The target is an HTH crp-type domain-containing protein from Streptomycetaceae.

Target sequence: MMLYSSTALWSILPDLDLPPATMRVLARLQSVQQPGGLIVESQVDMAGALGLSQVTVSRSMRTLRERNLVIGPRGAKRLHPLIAGYASSEDYERAAIEAVRRDDIPDITVPLYVQPPPRVGHAPPLSAVS

Starting nanobody (VHH) sequence: QVQLAETGGGLVQPGGARTLSCAASESISSFLGLGWYRQAPGKPRELVAEITRSFTTEYGDSLKGRFTISRDNAANTVNLQMNNLAPEDTALYYCNALLIRGFRLYRYWGQGTQVTVSS

Folding the sequences together gives this model.
Amino acid sequence: MMLYSSTALWSILPDLDLPPATMRVLARLQSVQQPGGLIVESQVDMAGALGLSQVTVSRSMRTLRERNLVIGPRGAKRLHPLIAGYASSEDYERAAIEAVRRDDIPDITVPLYVQPPPRVGHAPPLSAVS
Amino acid sequence: QVQLAETGGGLVQPGGARTLSCAASESISSFLGLGWYRQAPGKPRELVAEITRSFTTEYGDSLKGRFTISRDNAANTVNLQMNNLAPEDTALYYCNALLIRGFRLYRYWGQGTQVTVSS
């Protein structure tokens, strides 16, 4: 089964500064995800597949959550919408639009990212409209 | 920084039609989504219509069949055809753009254009 994904993960990967084991866990999540980034593989099975201790996998998952690379409640963990795989490019677009509309999907934390000069994102002025 | 400029607002009679247009300050061909929202005084802003880069459309629940959104990447515009307008459609209509830059999602708004449906 083939999933569509953007190149966003690859564009930030050099700046994520992830420990090597955490990189292996992230790669595993990318490889076993269900459409939309849904993660159903247990940490026990992931540890077995990677030859890592369960403690190492647990610590790696904590790091991924702290960076918002993995989000969602414990029973419905998923990759961030920008790095998840989808059944089609249209599904990716819908998921990204929904994330913006909900305004409750946190930005991925990229510790070594050097931000370009500021650009201004706009919302309508409150005084004229609301 | 994307600037969006709406045109086509104004006064219209009930049952009438109007086309709103939104021009962007840069190429829209890569924009993930473009759309229209509206806000009447004292009410929350609501989705009117949105069109994706793949030309998939979505409309607000009460607006199906009366409004049509289209996207012209060559002209750098998104248009909203509004038909059979009613006083309930009176609102400030905003153009909205959604795009990804790097690893972040960005949302930009126009200043809005007023549509007033007089009884």

All structures and effects described here come from computation, not from experiment.

## Variant 1: L105F

Binder Leu105, in CDR3 (numbered sequentially along the chain, not by an antibody scheme), rests against the target's Leu82 and Val100. L105F exchanges its branched side chain for an aromatic ring.

The substitution is predicted to leave the nanobody a stronger binder, and this variant becomes the template, the design on which further substitutions are made. Phe105 keeps the old contacts and also reaches target Pro81 and Ala96. The pose shifts, letting binder Tyr37 hydrogen-bond to target Arg101, while binder Glu50 and Thr52 settle against target Ile97 and Glu93, respectively. The ring probably covers this nonpolar patch more fully than leucine can.

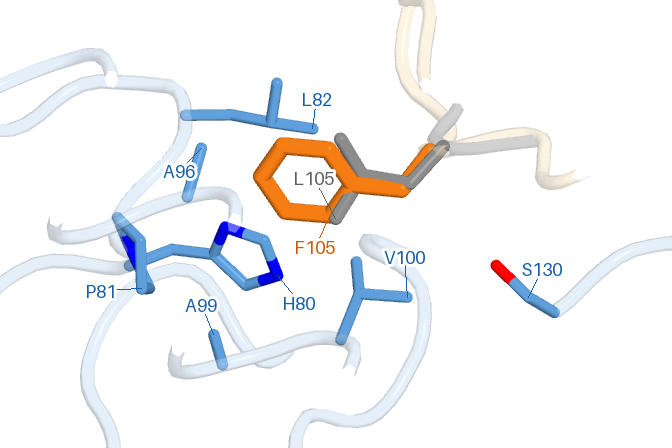
L105F, with the old side chain in gray, the new one in orange, and target residues including Pro81, Leu82, Ala96 and Val100 in blue. Here and below, any dashes link polar atoms that lie close in one sampled model; a bond that most other predictions lack is treated as absent in the text.

## Variant 2: I100V

Ile100, in the binder's CDR3, touches the target's Leu82 and Tyr92. I100V shortens it by one carbon.

In the I100V variant, the modelled bond with the target is stronger than in the template, so the substitution is carried forward. The valine stays on Leu82 but no longer reaches Tyr92. Elsewhere, binder Arg107 is no longer close to the similarly charged target Arg101. Reduced repulsion might contribute, but the contacts do not clearly explain the gain.

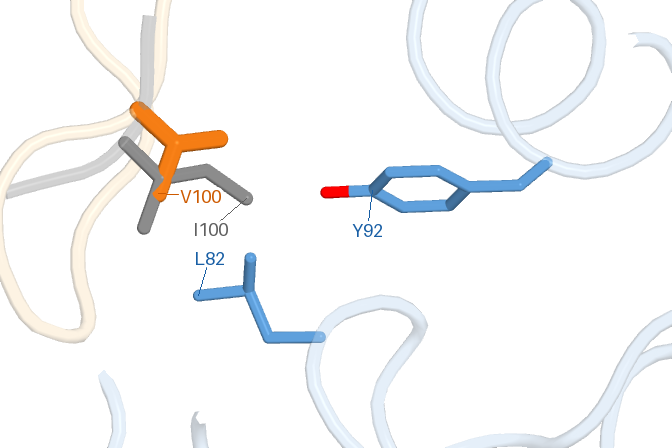
I100V beside target Leu82 and Tyr92.

## Variant 3: R53G

Binder Arg53, in CDR2, forms a salt bridge with Glu93 on a target helix. R53G removes the side chain altogether.

Adding R53G to the binder should make binding weaker, and the template stays as it is. Gly53 only grazes Glu93. The likely cost is the lost pairing of opposite charges, and glycine may also make the loop more flexible and harder to hold in its bound shape.

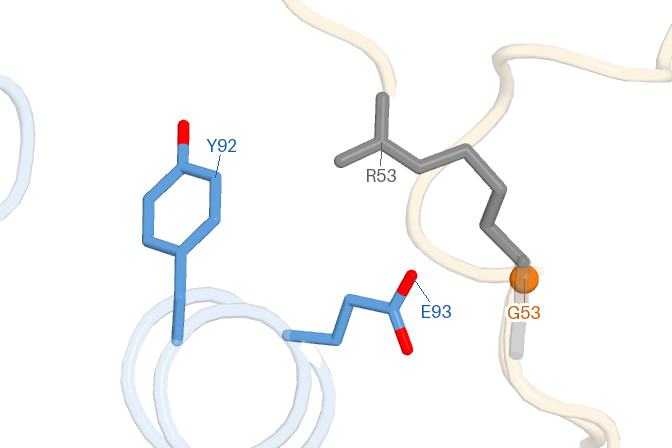
R53G with target Tyr92 and Glu93.

## Variant 4: G102N

Gly102, in the binder's CDR3, makes only glancing contact with target Ala8. G102N gives it a small polar side chain.

Applied to this binder, G102N is predicted to be roughly neutral for binding, and it is not kept. Asn102 finds no lasting partner. In a shifted pose, binder Phe103 trades target Val110 for Ser11, binder Arg104 meets target Pro116, and binder Phe105 gains a backbone hydrogen bond to target Arg119. These changes seem to balance out, so new contacts alone are not evidence of a better design.

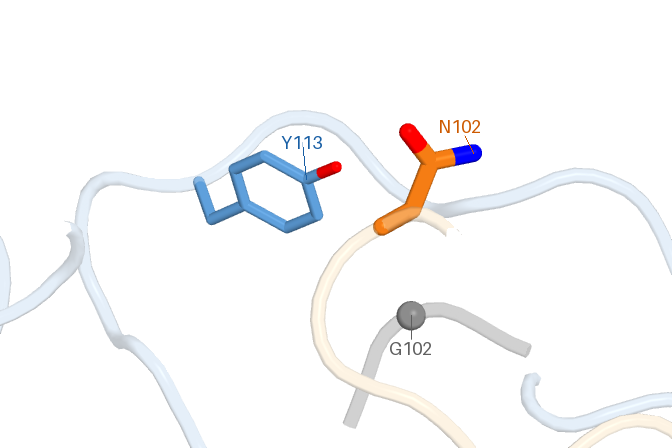
G102N near target Tyr113.

## Variant 5: S54T

Binder Ser54, in CDR2, lies against target Glu90 and hydrogen-bonds to target Glu93 through both backbone and side chain. S54T keeps the hydroxyl and adds a methyl group.

Predicted affinity is greatly diminished with S54T, so serine stays. Thr54 still hydrogen-bonds to Glu93, but the backbone bond and the Glu90 contact disappear, as does the hydrogen bond from binder Thr52 to Glu93. The branched side chain probably disturbs a closely fitted network. Hydrogen bonds depend on distance and angle, so even a conservative substitution can be costly.

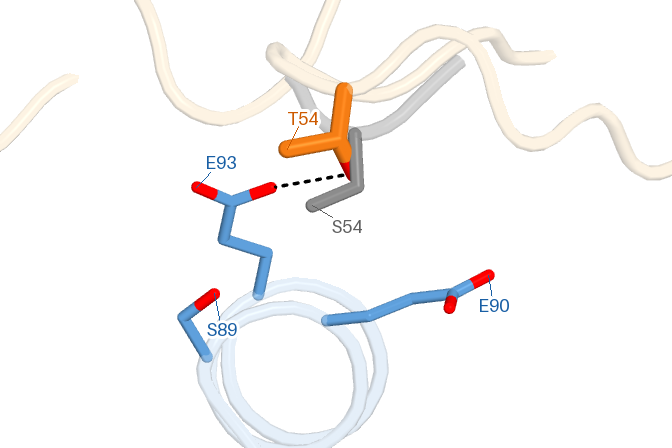
S54T with target Ser89, Glu90 and Glu93.

## Variant 6: L32K

Leu32, in the binder's CDR1, leans on the target's Tyr92. L32K replaces this nonpolar side chain with a long, positively charged one.

With L32K in place, the binder is expected to hold the target far more loosely, and the substitution is dropped. No reliable bound arrangement emerges, so the lysine's contacts cannot be described. One plausible reason is that a charge here would have to shed water to sit against a largely nonpolar surface.

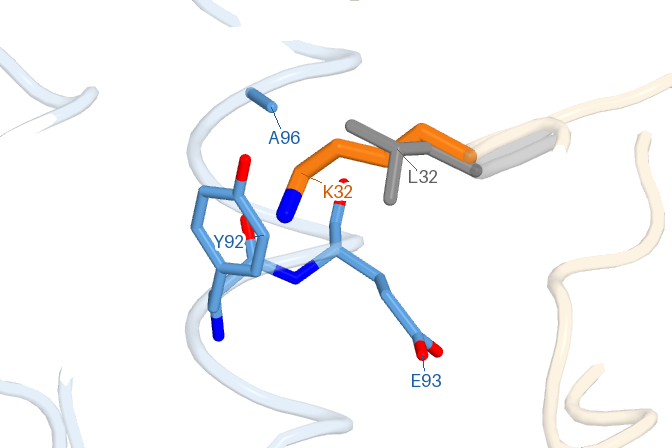
The L32K variant laid onto the template's pose, with target Tyr92, Glu93 and Ala96.

## Variant 7: F103M

Binder Phe103, in CDR3, sits against the target's Ile12, Val110 and Tyr113. F103M swaps the rigid ring for a flexible nonpolar chain.

F103M leaves the nanobody an about equally good binder in the prediction, and the template keeps phenylalanine. Met103 still touches Ile12 but otherwise turns to target Ala8 and Leu82. The pose moves, bringing binder Arg45 onto target Leu126 and binder Trp109 onto target Pro124. This region appears able to accommodate more than one hydrophobic shape.

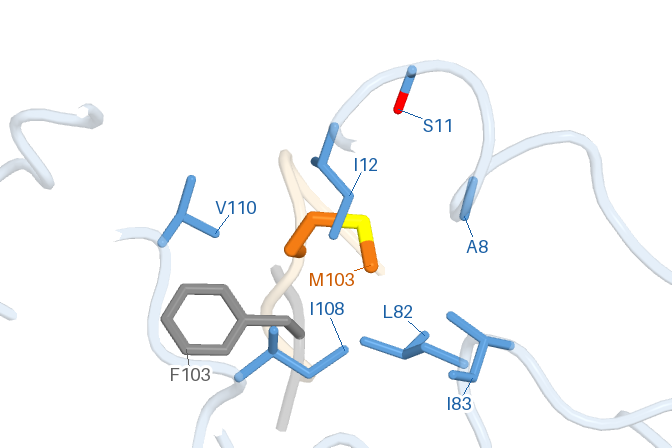
F103M among target residues including Ala8, Ile12, Leu82 and Val110.

## Variant 8: R53G and F105L

R53G removes the binder's CDR2 salt bridge to target Glu93. Alongside it, F105L restores leucine in CDR3, where the template's ring touches the target's Pro81, Leu82, Ala96, Val100 and Ile105.

In this double variant, the computed bond with the target is weaker than in the template, and neither substitution is kept. Gly53 hardly reaches Glu93, Leu105 retains only target Leu82 and Val100, and binder Leu98 loses target Ala96. Earlier single substitutions favored arginine and phenylalanine at these positions, so both changes may contribute, though their shares cannot be separated here.

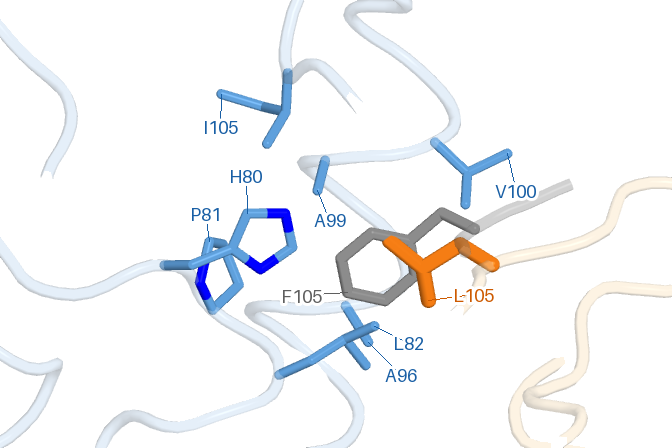
F105L with target residues including Pro81, Leu82, Ala96, Val100 and Ile105.

## Variant 9: T57D

Thr57, in the binder's CDR2, just brushes target Arg94. T57D introduces a negative charge at this position.

Adding T57D should make binding much weaker, so the template is unchanged. Asp57 forms no stable contact with Arg94 or any other target residue. Binder Leu32 gains contact with target Glu93, but binder Arg53 loses its salt bridge to that glutamate. Binder Ser54 and Leu98 also lose target Glu90 and Ala96, respectively. The aspartate may be unwelcome in a loop facing an acidic stretch of helix, with the damage appearing among its neighbors.

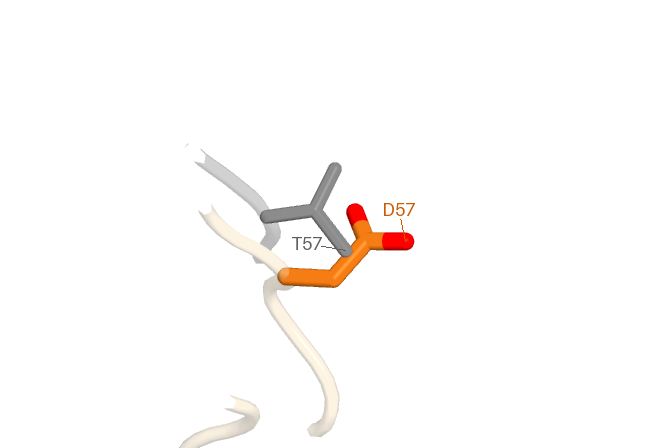
T57D, with no target residue close enough to be drawn.

## Variant 10: R107K

Binder Arg107, in CDR3, lies on target Val100 and hydrogen-bonds to its backbone. R107K keeps the positive charge but replaces the flat guanidinium group with an amine.

Applied to this binder, R107K is predicted to be detrimental to binding, and it is set aside. Lys107 still touches target Val100 but lacks the hydrogen bond, while binder Thr52 gains contact with target Ile97. In this template, lysine may carry the cost of a positive charge near the target without the hydrogen bond that offsets it for arginine.

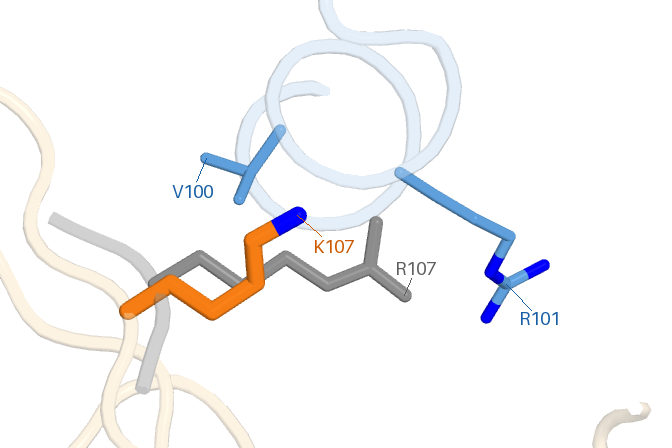
R107K beside target Val100 and Arg101.

## Variant 11: F105V

The binder's Phe105 spans target Pro81, Leu82, Ala96, Val100 and Ile105. F105V puts a short, branched side chain at this CDR3 position.

Modelled affinity falls far below the template's with F105V, so phenylalanine stays. Val105 reaches only target Leu82 and Val100. As the pose shifts, binder Leu32 slides from target Tyr92 to Glu93, Ala96 and Ile97. Binder Tyr37 loses its hydrogen bond to target Arg101, and binder Thr52 no longer presses on target Glu93. Both leucine and valine fare worse than phenylalanine, suggesting that this patch rewards a large nonpolar surface.

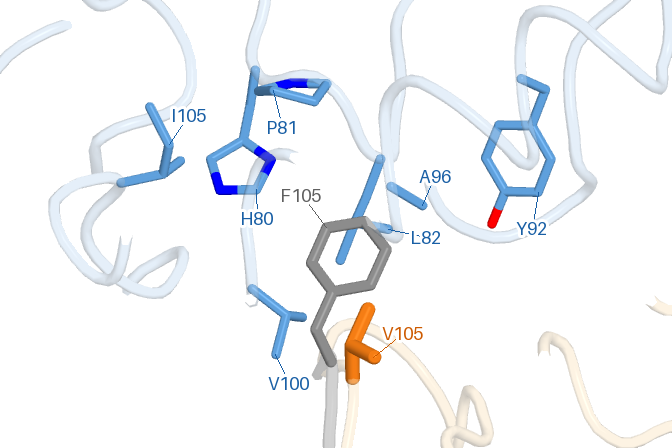
F105V with target residues including Pro81, Leu82, Tyr92, Ala96 and Val100.

## Variant 12: G102Q

G102Q places a long polar side chain at binder Gly102, the CDR3 residue that skims target Ala8.

With G102Q in place, the binder is predicted to bind much as before, and glycine is retained. The pose shifts, Gln102 lightly touches target Tyr113 and Pro116, and binder Arg107 again approaches the like charge of target Arg101. Since neither asparagine nor glutamine makes much difference, this position probably contributes little directly.

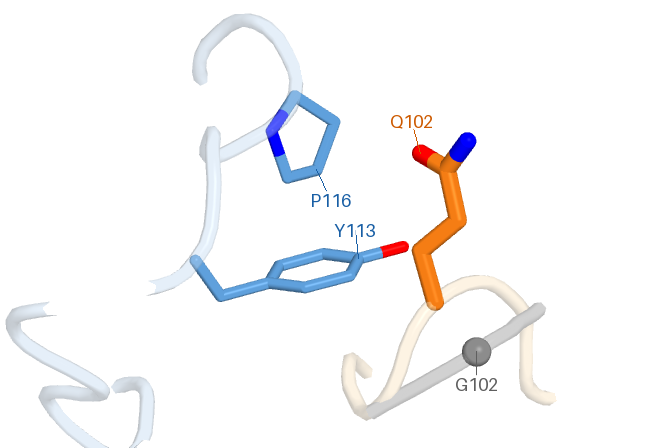
G102Q near target Tyr113 and Pro116, with the old binder laid onto the new pose.

## Variant 13: F103I and R104N

Two neighbors in the binder's CDR3 change together. F103I replaces the ring that touches target Ile12, Val110 and Tyr113, and R104N replaces the arginine that lies along target Asp107 and forms a salt bridge with it.

Adding this pair should make binding weaker, and neither is carried forward. In an altered pose, Ile103 touches target Ile12, Ile108 and Tyr113, while Asn104 contacts target Asp107 and Arg119 without a salt bridge. The missing charge pair is a reasonable suspect, but isoleucine may also fit less well, and neither substitution is tested alone.

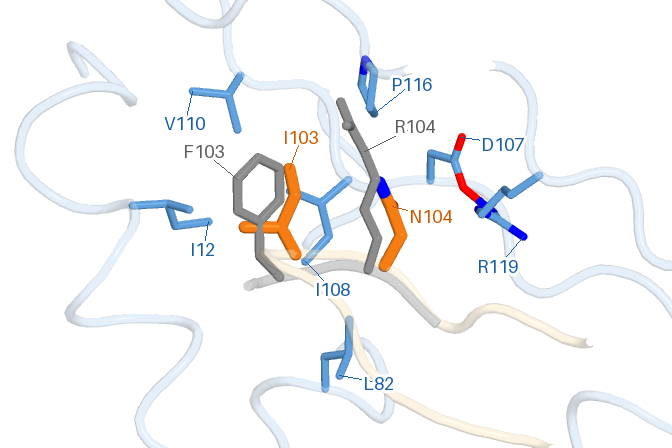
F103I and R104N with target residues including Ile12, Asp107, Ile108 and Arg119, the old binder laid onto the new pose.

## Variant 14: T56R and Y106R

Binder Thr56, in CDR2, hydrogen-bonds to target Glu90, whereas binder Tyr106, in CDR3, has no consistent target partner. T56R and Y106R turn both into arginine.

Together they are predicted to be about neutral for binding, and the template is unchanged. Arg56 loses the hydrogen bond and sits near the positive target Arg94, while Arg106 remains unengaged. Binder Phe105 gains target Tyr92, and binder Phe103 loses target Val110. The contacts do not show why the apparently unfavorable change at position 56 is tolerated.

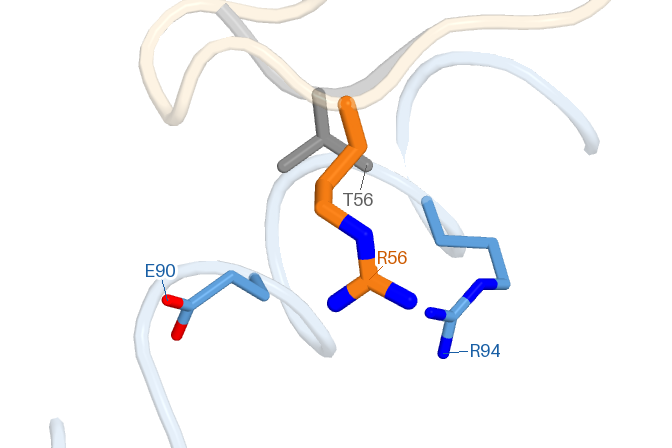
T56R with target Glu90 and Arg94.

## Variant 15: L98K and R107S

In the binder's CDR3, Leu98 rests on target Ala96, Ile97 and Val100, and Arg107 touches that same valine and hydrogen-bonds to its backbone. L98K adds a positive charge, and R107S removes one.

Predicted affinity improves with this pair, and the variant becomes the template. Lys98 lies along target Ile97 and Val100, close to the like charge of target Arg101, while Ser107 scarcely reaches the valine. Binder Phe105 gains target Ala99, binder Thr52 moves its packing from target Glu93 to Ile97, and binder Glu50 loses Ile97.

These contacts do not readily explain the gain. Lysine's carbon chain may preserve some of leucine's packing while serine avoids a crowding of positive charges, but the credit belongs to the pair.

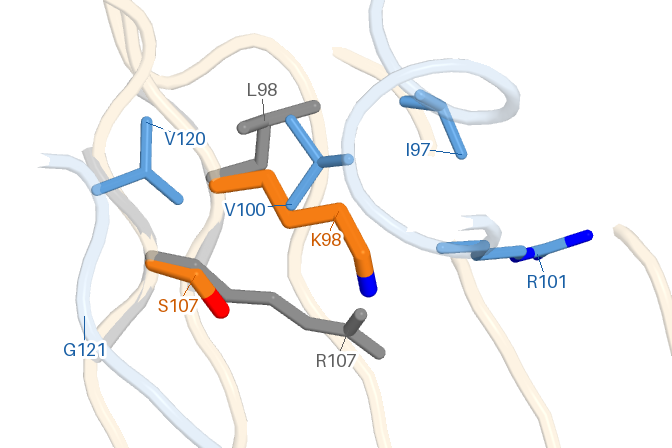
L98K and R107S with target residues including Ile97, Val100 and Arg101, the old binder laid onto the new pose.

## Variant 16: L32V

Binder Leu32, in CDR1, still rests on target Tyr92. L32V shortens the side chain and keeps it nonpolar.

With L32V in place, the binder is expected to bind about as tightly as before, and leucine stays. Val32 touches target Ala96 instead, and binder Glu50 regains target Ile97. Set beside the lysine result, this suggests that nonpolar character matters more here than exact size.

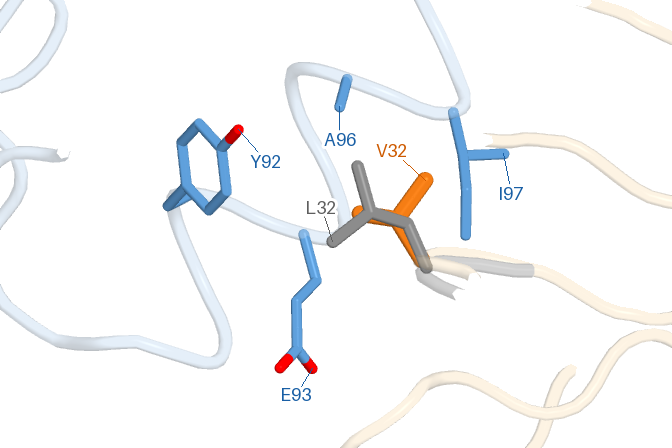
L32V with target Tyr92, Glu93, Ala96 and Ile97.

## The final design and what the predictions favor

The best design is variant 15, which carries L98K, I100V, L105F and R107S. It is predicted to bind far better than the starting nanobody, and its interface is modelled with confidence.

Final sequence: QVQLAETGGGLVQPGGARTLSCAASESISSFLGLGWYRQAPGKPRELVAEITRSFTTEYGDSLKGRFTISRDNAANTVNLQMNNLAPEDTALYYCNAKLVRGFRFYSYWGQGTQVTVSS

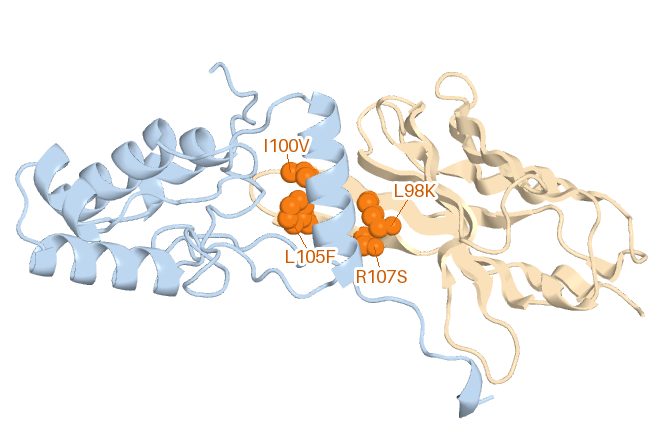
The final complex, with the target in pale blue, the binder in pale orange and the side chains that differ from the start as orange spheres.

The predictions favor a hydrophobic center built on a large aromatic side chain at binder position 105, covering target His80, Pro81, Leu82, Ala96, Ala99 and Val100. Around it, the binder does best with valine rather than isoleucine at 100, phenylalanine or methionine at 103, and leucine or valine at 32. Binder Lys98 and Ser107 are supported only as a pair.

The favored design also matches the target's charges. Binder Arg53 and the small, hydrogen-bonding Ser54 engage target Glu93, and binder Arg104 pairs with target Asp107. Binder Glu50, Glu58 and Tyr37 meet target Arg101, although these positions are never varied.

The predictions argue against shrinking binder position 105, removing the side chain at 53, branching at 54, placing lysine at 32 or aspartate at 57, making R107K alone, or combining F103I with R104N. Overall, they favor a binder that fills the target's nonpolar patch while preserving the polar network around its Glu93.